Biochemist: The target is the molybdopterin synthase sulfur carrier subunit from Pseudomonadota: MATIHYFASVREKLGLSSEQLELPSKVDTVSALVDMLIEQHDKQDGNWEGVLKTSSVLVAVNQSIAKFSSPIKDTDDIAFFPPVTGG

The starting binder is a nanobody, numbered sequentially along its chain: EVQLVESGGGLVQAGESLRLSCAASGSGLNPIMMGWYRQPPGKQREGVAAIYSDGSTDYAESVKGRFAISKANAKNTVYLQMNSLRPEDTAVYYCKVLAKYEYYWGQGTQVTVSS

Structural biologist: Every structure, and every gain, loss or unchanged result, is a computational estimate rather than a measurement.

Biochemist: In the binder's CDR3, Leu98 rests on target Phe7 and Phe81, and Tyr101 on target His5, Phe7, Gln63 and Asp77. How does L98I with Y101I fare against the start?

Structural biologist: It is predicted to fare far worse, with no reliable placement on the target. Beta-branched isoleucine may fit this aromatic patch poorly, but neither substitution can be blamed alone.

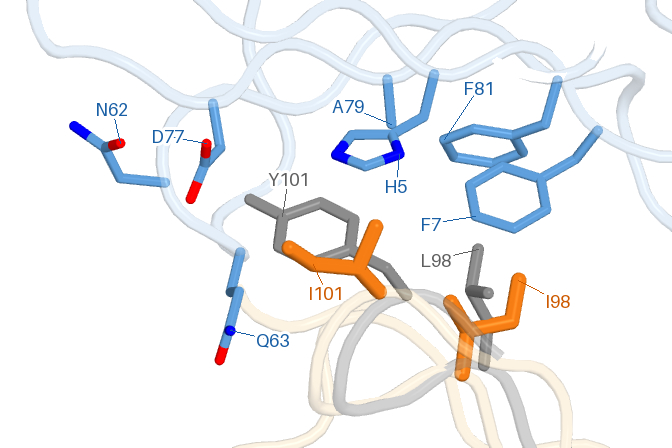
L98I and Y101I near target His5, Phe7 and Phe81, with old side chains gray, new ones orange and target residues blue. In every panel, a dashed line is a polar contact in that particular model; some don't hold up in repeat predictions, and the text doesn't count them.

Biochemist: Binder Ser53, in CDR2, hydrogen-bonds to the target's Ile65 backbone, while Tyr103, in CDR3, meets target Phe7 and Ala8. Would S53E with Y103W disrupt binding?

Structural biologist: Yes, predicted binding weakens, and the pose is uncertain. Either larger side chain might crowd its site. The start remains the working design.

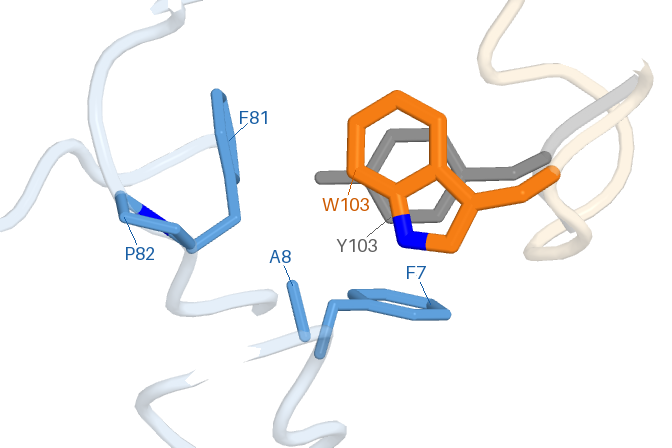
Y103W beside target Phe7, Ala8 and Phe81.

Biochemist: In CDR1, Ile32 lies against target Ala60, Gln63 and Phe81. What's the likely effect of I32T plus S53D, at the serine bonded to target Ile65?

Structural biologist: Likely a gain in binding, and both substitutions carry forward. Thr32 hydrogen-bonds to the target's Gln63 backbone. Asp53 keeps the Ile65 bond and adds one to target Ser64, although binder Tyr101 leaves target Phe7. Short polar side chains seem to suit this loop's exposed backbone and hydroxyl.

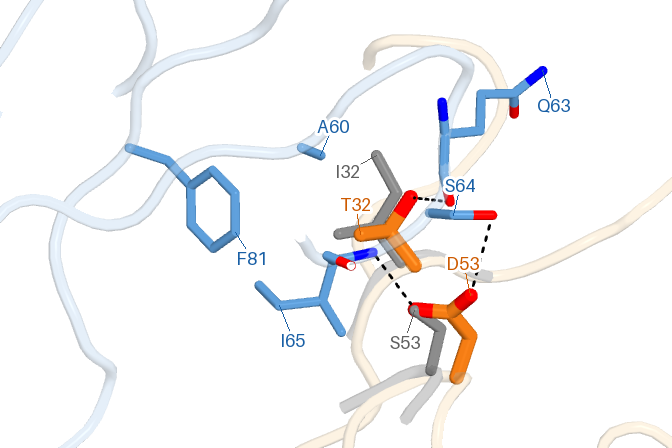
I32T and S53D along target Gln63, Ser64 and Ile65.

Biochemist: Thr32 now bonds to target Gln63, and CDR2's Asp58 only grazes target Thr85. Would T32I with D58Y compromise the binder's hold?

Structural biologist: Yes, the predicted hold is far weaker, and no dependable pose emerges. Losing threonine's hydrogen bond, adding a bulky ring, or both could be responsible.

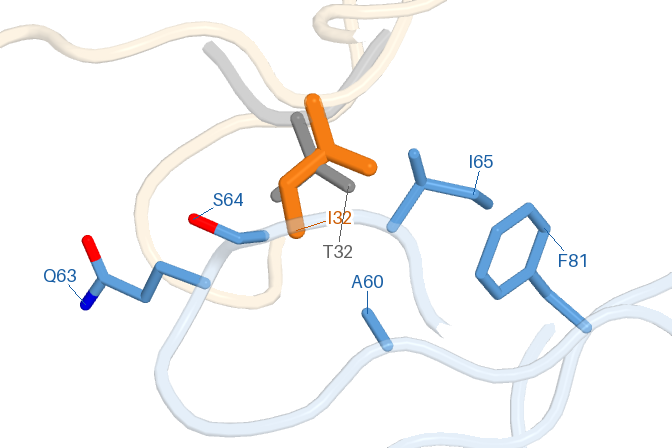
T32I near target Ala60, Gln63 and Ile65.

Biochemist: At that same aspartate, on the fringe of target Thr85, does D58E alone improve binding?

Structural biologist: Yes, it is a predicted improvement and joins the working design. Glu58 lies along target Pro83, Val84 and Thr85, hydrogen-bonding to the backbone of the latter two and to the threonine's side chain. One extra methylene apparently brings the carboxylate within reach of these donors.

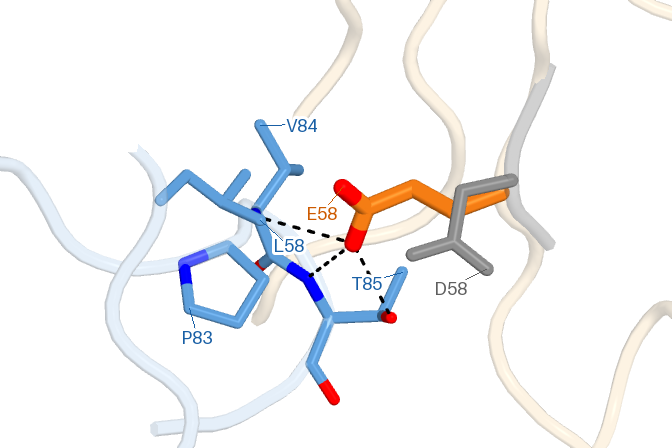
D58E beside target Pro83, Val84 and Thr85.

Biochemist: CDR2's Tyr52 sits on target Leu58 and Ile65, and binder Tyr103 on target Phe7. Is binding lost with Y52I and Y103F?

Structural biologist: Yes, predicted binding declines sharply, leaving the contacts uncertain. Isoleucine may not cover the hydrophobic surface as a ring does, though the hydroxyl lost at 103 could also matter.

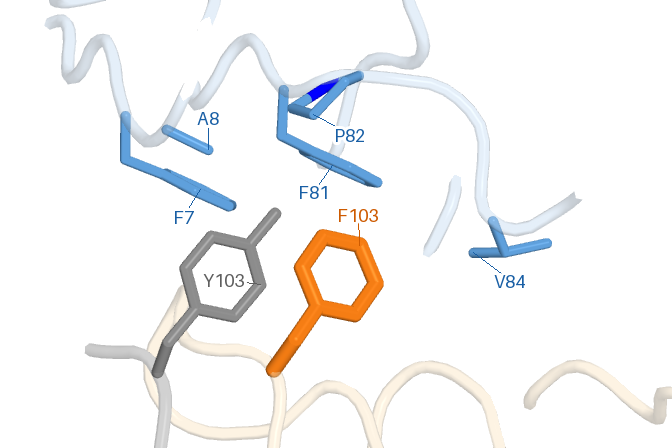
Y103F near target Phe7, Ala8 and Phe81.

Biochemist: Binder Thr32 bonds to target Gln63, while Tyr101 touches target His5 and Gln63 and now hydrogen-bonds to Asp77. How does T32I with Y101L compare with the working design?

Structural biologist: It fares about equally in the predictions, so neither is kept. Ile32 contacts target Ala60, Gln63 and Ile65, Leu101 meets target His5 and Phe7, and Asp53 gains packing on target Ile65. Binder Leu98 loses target Phe7, and binder Lys100 its bond to Gln63. New packing may offset the lost hydrogen bonds.

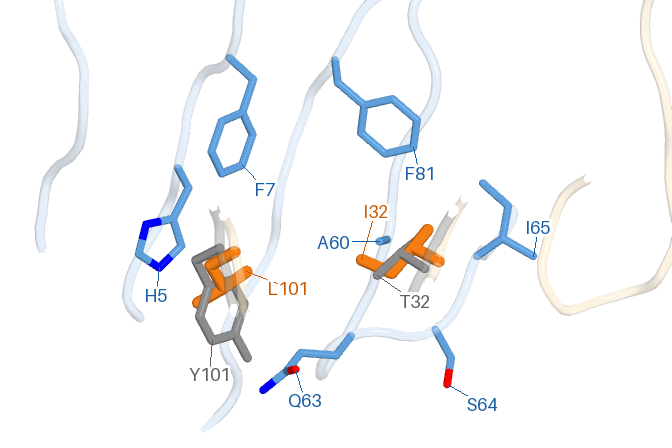
T32I and Y101L among target His5, Phe7, Ala60 and Gln63.

Biochemist: CDR1's Met33 leans on target Val84, and Tyr101 on target His5, Gln63 and Asp77. Would M33V with Y101L disrupt binding?

Structural biologist: Yes, severely in the model, which settles on no clear pose. Since Leu101 is tolerated in the previous design, suspicion falls on valine being too short to reach Val84, though it isn't tested alone.

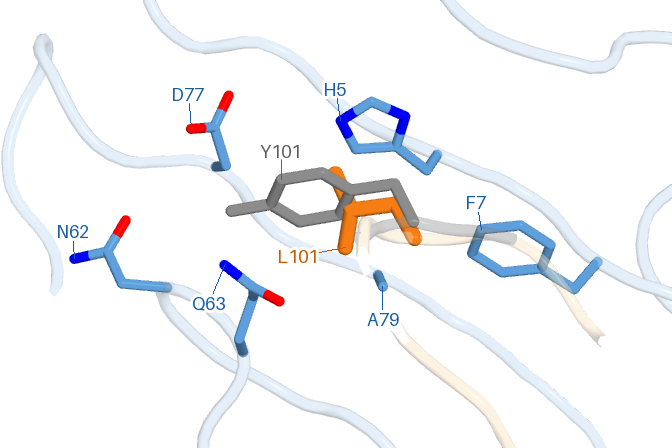
Y101L overlaid on the earlier design's pose, near target His5, Gln63 and Asp77.

Biochemist: Binder Leu98 contacts target Phe7 and Phe81, and Tyr101 still bonds to target Asp77. What's the likely effect of L98R with Y101W?

Structural biologist: A large predicted loss, without a trustworthy pose. Burying a charge against the phenylalanines could be costly, and tryptophan may be too bulky.

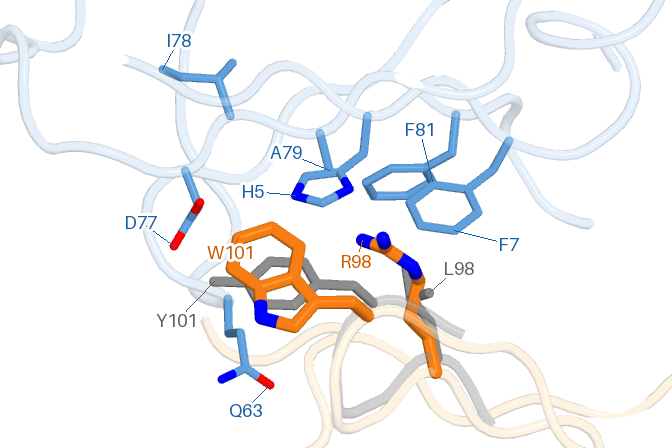
L98R and Y101W overlaid on the earlier design's pose, near target Phe7, Asp77 and Phe81.

Biochemist: Binder Glu58 hydrogen-bonds to target Val84 and Thr85. Would E58F compromise the hold?

Structural biologist: Yes, the computed hold is much weaker, with no convincing placement. Phenylalanine's ring cannot make those bonds. The earlier design containing Tyr58 also fits the idea that rings don't suit this site.

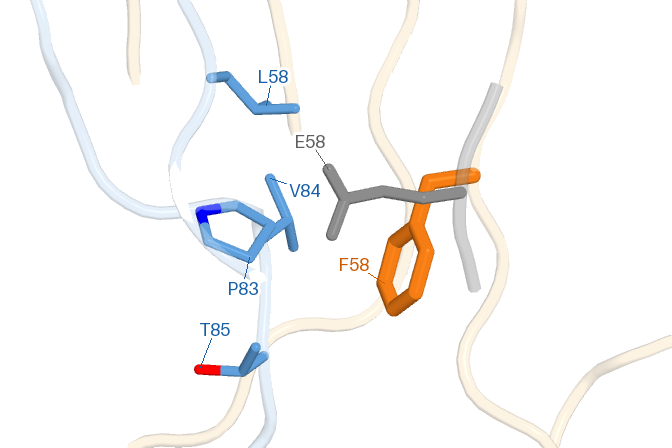
E58F beside target Pro83, Val84 and Thr85.

Biochemist: Returning to the leucine on target Phe7 and Phe81, does L98V represent an improvement?

Structural biologist: No, a large predicted regression, and the pose is unresolved. Valine is hydrophobic too, so leucine's reach and shape probably matter, consistent with the designs containing Ile98 and Arg98.

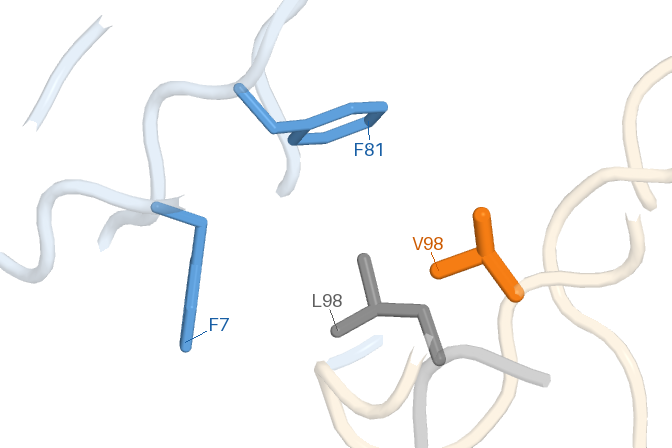
L98V beside target Phe7 and Phe81.

Biochemist: CDR3's Lys100 hydrogen-bonds through its backbone to target Gln63. Is binding lost with K100D?

Structural biologist: No, predicted binding is preserved, and the working design keeps lysine. Asp100 makes the same backbone bond, which probably explains why reversing the charge matters so little.

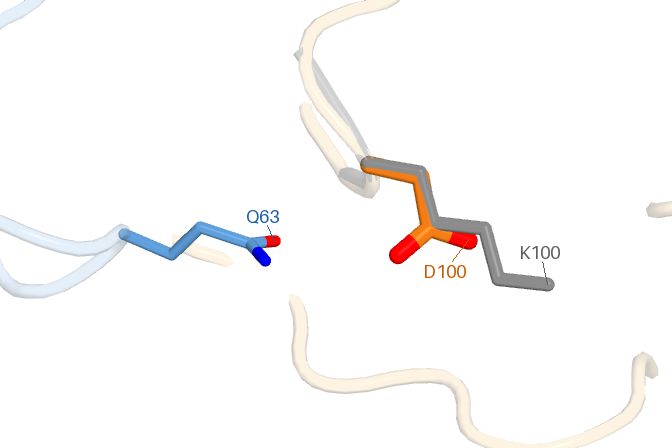
K100D beside target Gln63.

Biochemist: Binder Tyr52 covers target Leu58 and Ile65, while binder Glu58 bonds to target Val84 and Thr85. How does Y52R with E58D fare?

Structural biologist: Far worse, by prediction, with no contacts I can trust. Aspartate undoes the helpful extension at 58, and arginine puts a charge by hydrophobic residues, so both may contribute.

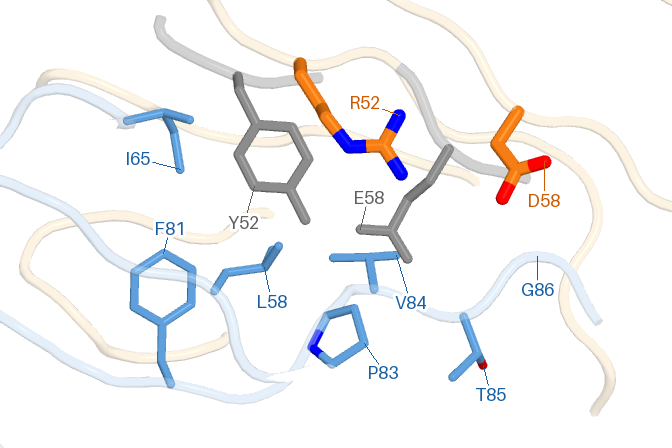
Y52R and E58D near target Leu58, Ile65, Val84 and Thr85.

Biochemist: CDR2's Tyr59 only brushes target Thr85. Would Y59M disrupt binding?

Structural biologist: No, it enhances predicted binding and is carried forward. Met59 makes equally marginal contact with Thr85, so the contacts don't explain the gain.

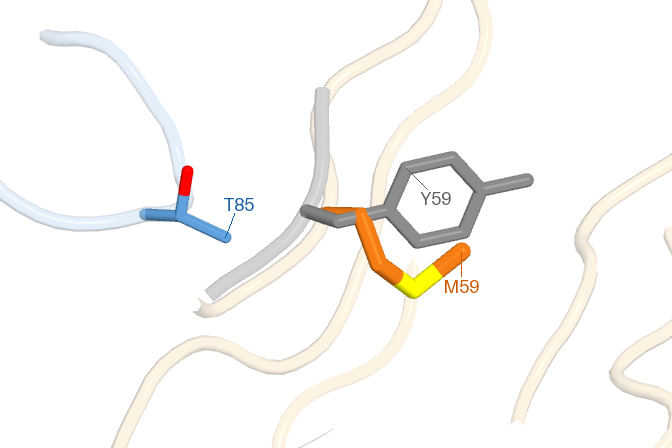
Y59M near target Thr85.

Biochemist: Binder Asp53 bonds to target Ser64 and the Ile65 backbone, and CDR3's Glu102 scarcely reaches target Phe7. What's the likely effect of D53N with E102Q?

Structural biologist: No real change is expected, so the working design stands. Asn53 trades the Ser64 bond for one to the target's Gln63 backbone and keeps Ile65, while Gln102 stays peripheral. Hydrogen bonding may matter more than charge at 53.

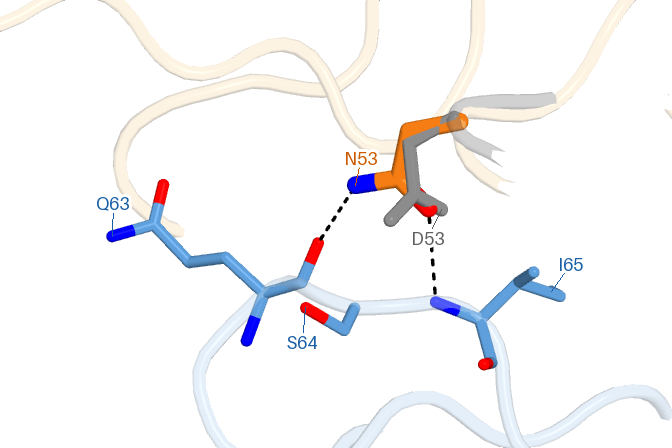
D53N along target Gln63, Ser64 and Ile65.

Biochemist: Binder Tyr101 touches target His5, Gln63 and Asp77, now bonding to the Gln63 backbone. Would Y101L, with E102Q at the edge of target Phe7, compromise the hold?

Structural biologist: Unlikely; the modelled hold tightens, and both substitutions are kept. Leu101 contacts His5 and Gln63 without the hydrogen bond, Gln102 still only skims Phe7, and binder Leu98 loses its Phe7 contact. These contacts offer no clear explanation, and neither substitution earns the credit alone.

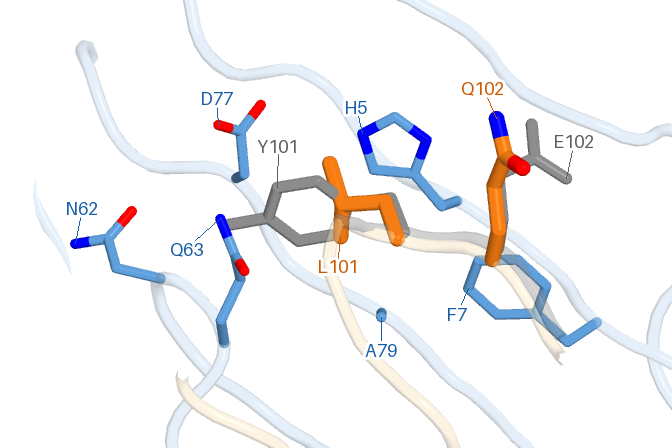
Y101L and E102Q near target His5, Phe7 and Gln63.

Biochemist: With Leu101 against target His5 and Gln63, does L101R improve binding?

Structural biologist: No, predicted binding falls steeply, and the placement becomes uncertain. Despite target Asp77 nearby, this site may not accommodate a long, charged side chain.

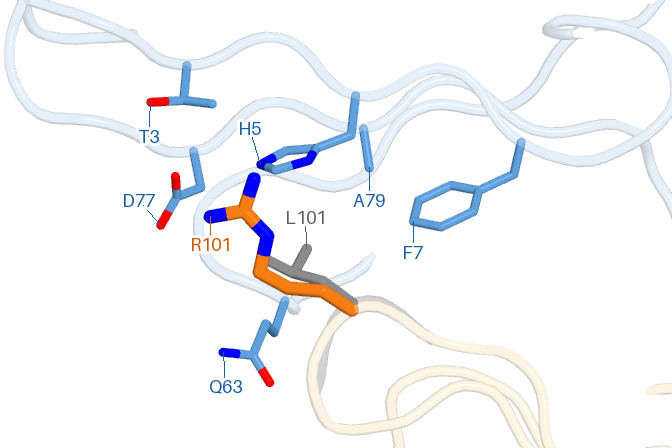
L101R overlaid on the earlier design's pose, near target His5, Gln63 and Asp77.

Biochemist: Which design is best overall?

Structural biologist: The one carrying I32T, S53D, D58E, Y59M, Y101L and E102Q, predicted to bind far better than the start through a confidently modelled interface: EVQLVESGGGLVQAGESLRLSCAASGSGLNPTMMGWYRQPPGKQREGVAAIYDDGSTEMAESVKGRFAISKANAKNTVYLQMNSLRPEDTAVYYCKVLAKLQYYWGQGTQVTVSS

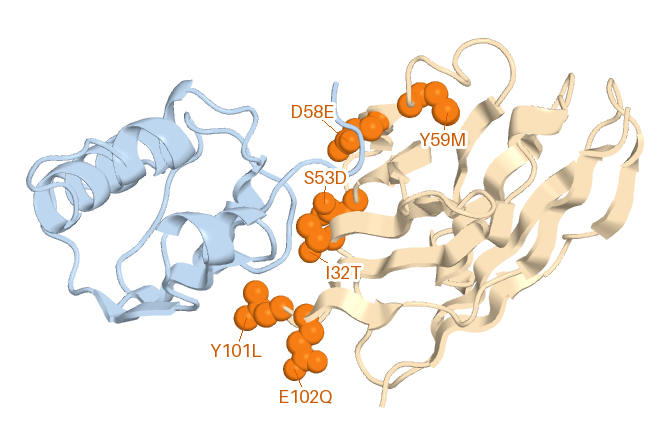
The whole complex, with the target pale blue, the binder pale orange and side chains differing from the start as orange spheres.

Biochemist: What does this target want from a binder?

Structural biologist: The predictions favor hydrogen bonds to two target loops. Binder Glu58 has the reach for target Val84 and Thr85, while short polar residues, Thr32 and aspartate or asparagine at 53, suit target Gln63 to Ile65.

They also favor keeping the hydrophobic contacts: binder Tyr52 on target Leu58, Ile65 and Phe81, Leu98 on target Phe81, and Tyr103 on target Phe7. Binder Met33, Tyr37 and Ala50 surround target Val84, though the last two are never varied. Leu101, paired with Gln102, suits target His5 and Gln63. Met59 helps for unclear reasons, and binder position 100 tolerates either charge.

They most clearly disfavor phenylalanine at binder position 58, valine at 98 and arginine at 101. Replacing Met33, Tyr52 or Tyr103 also looks risky, though that evidence comes only from paired substitutions.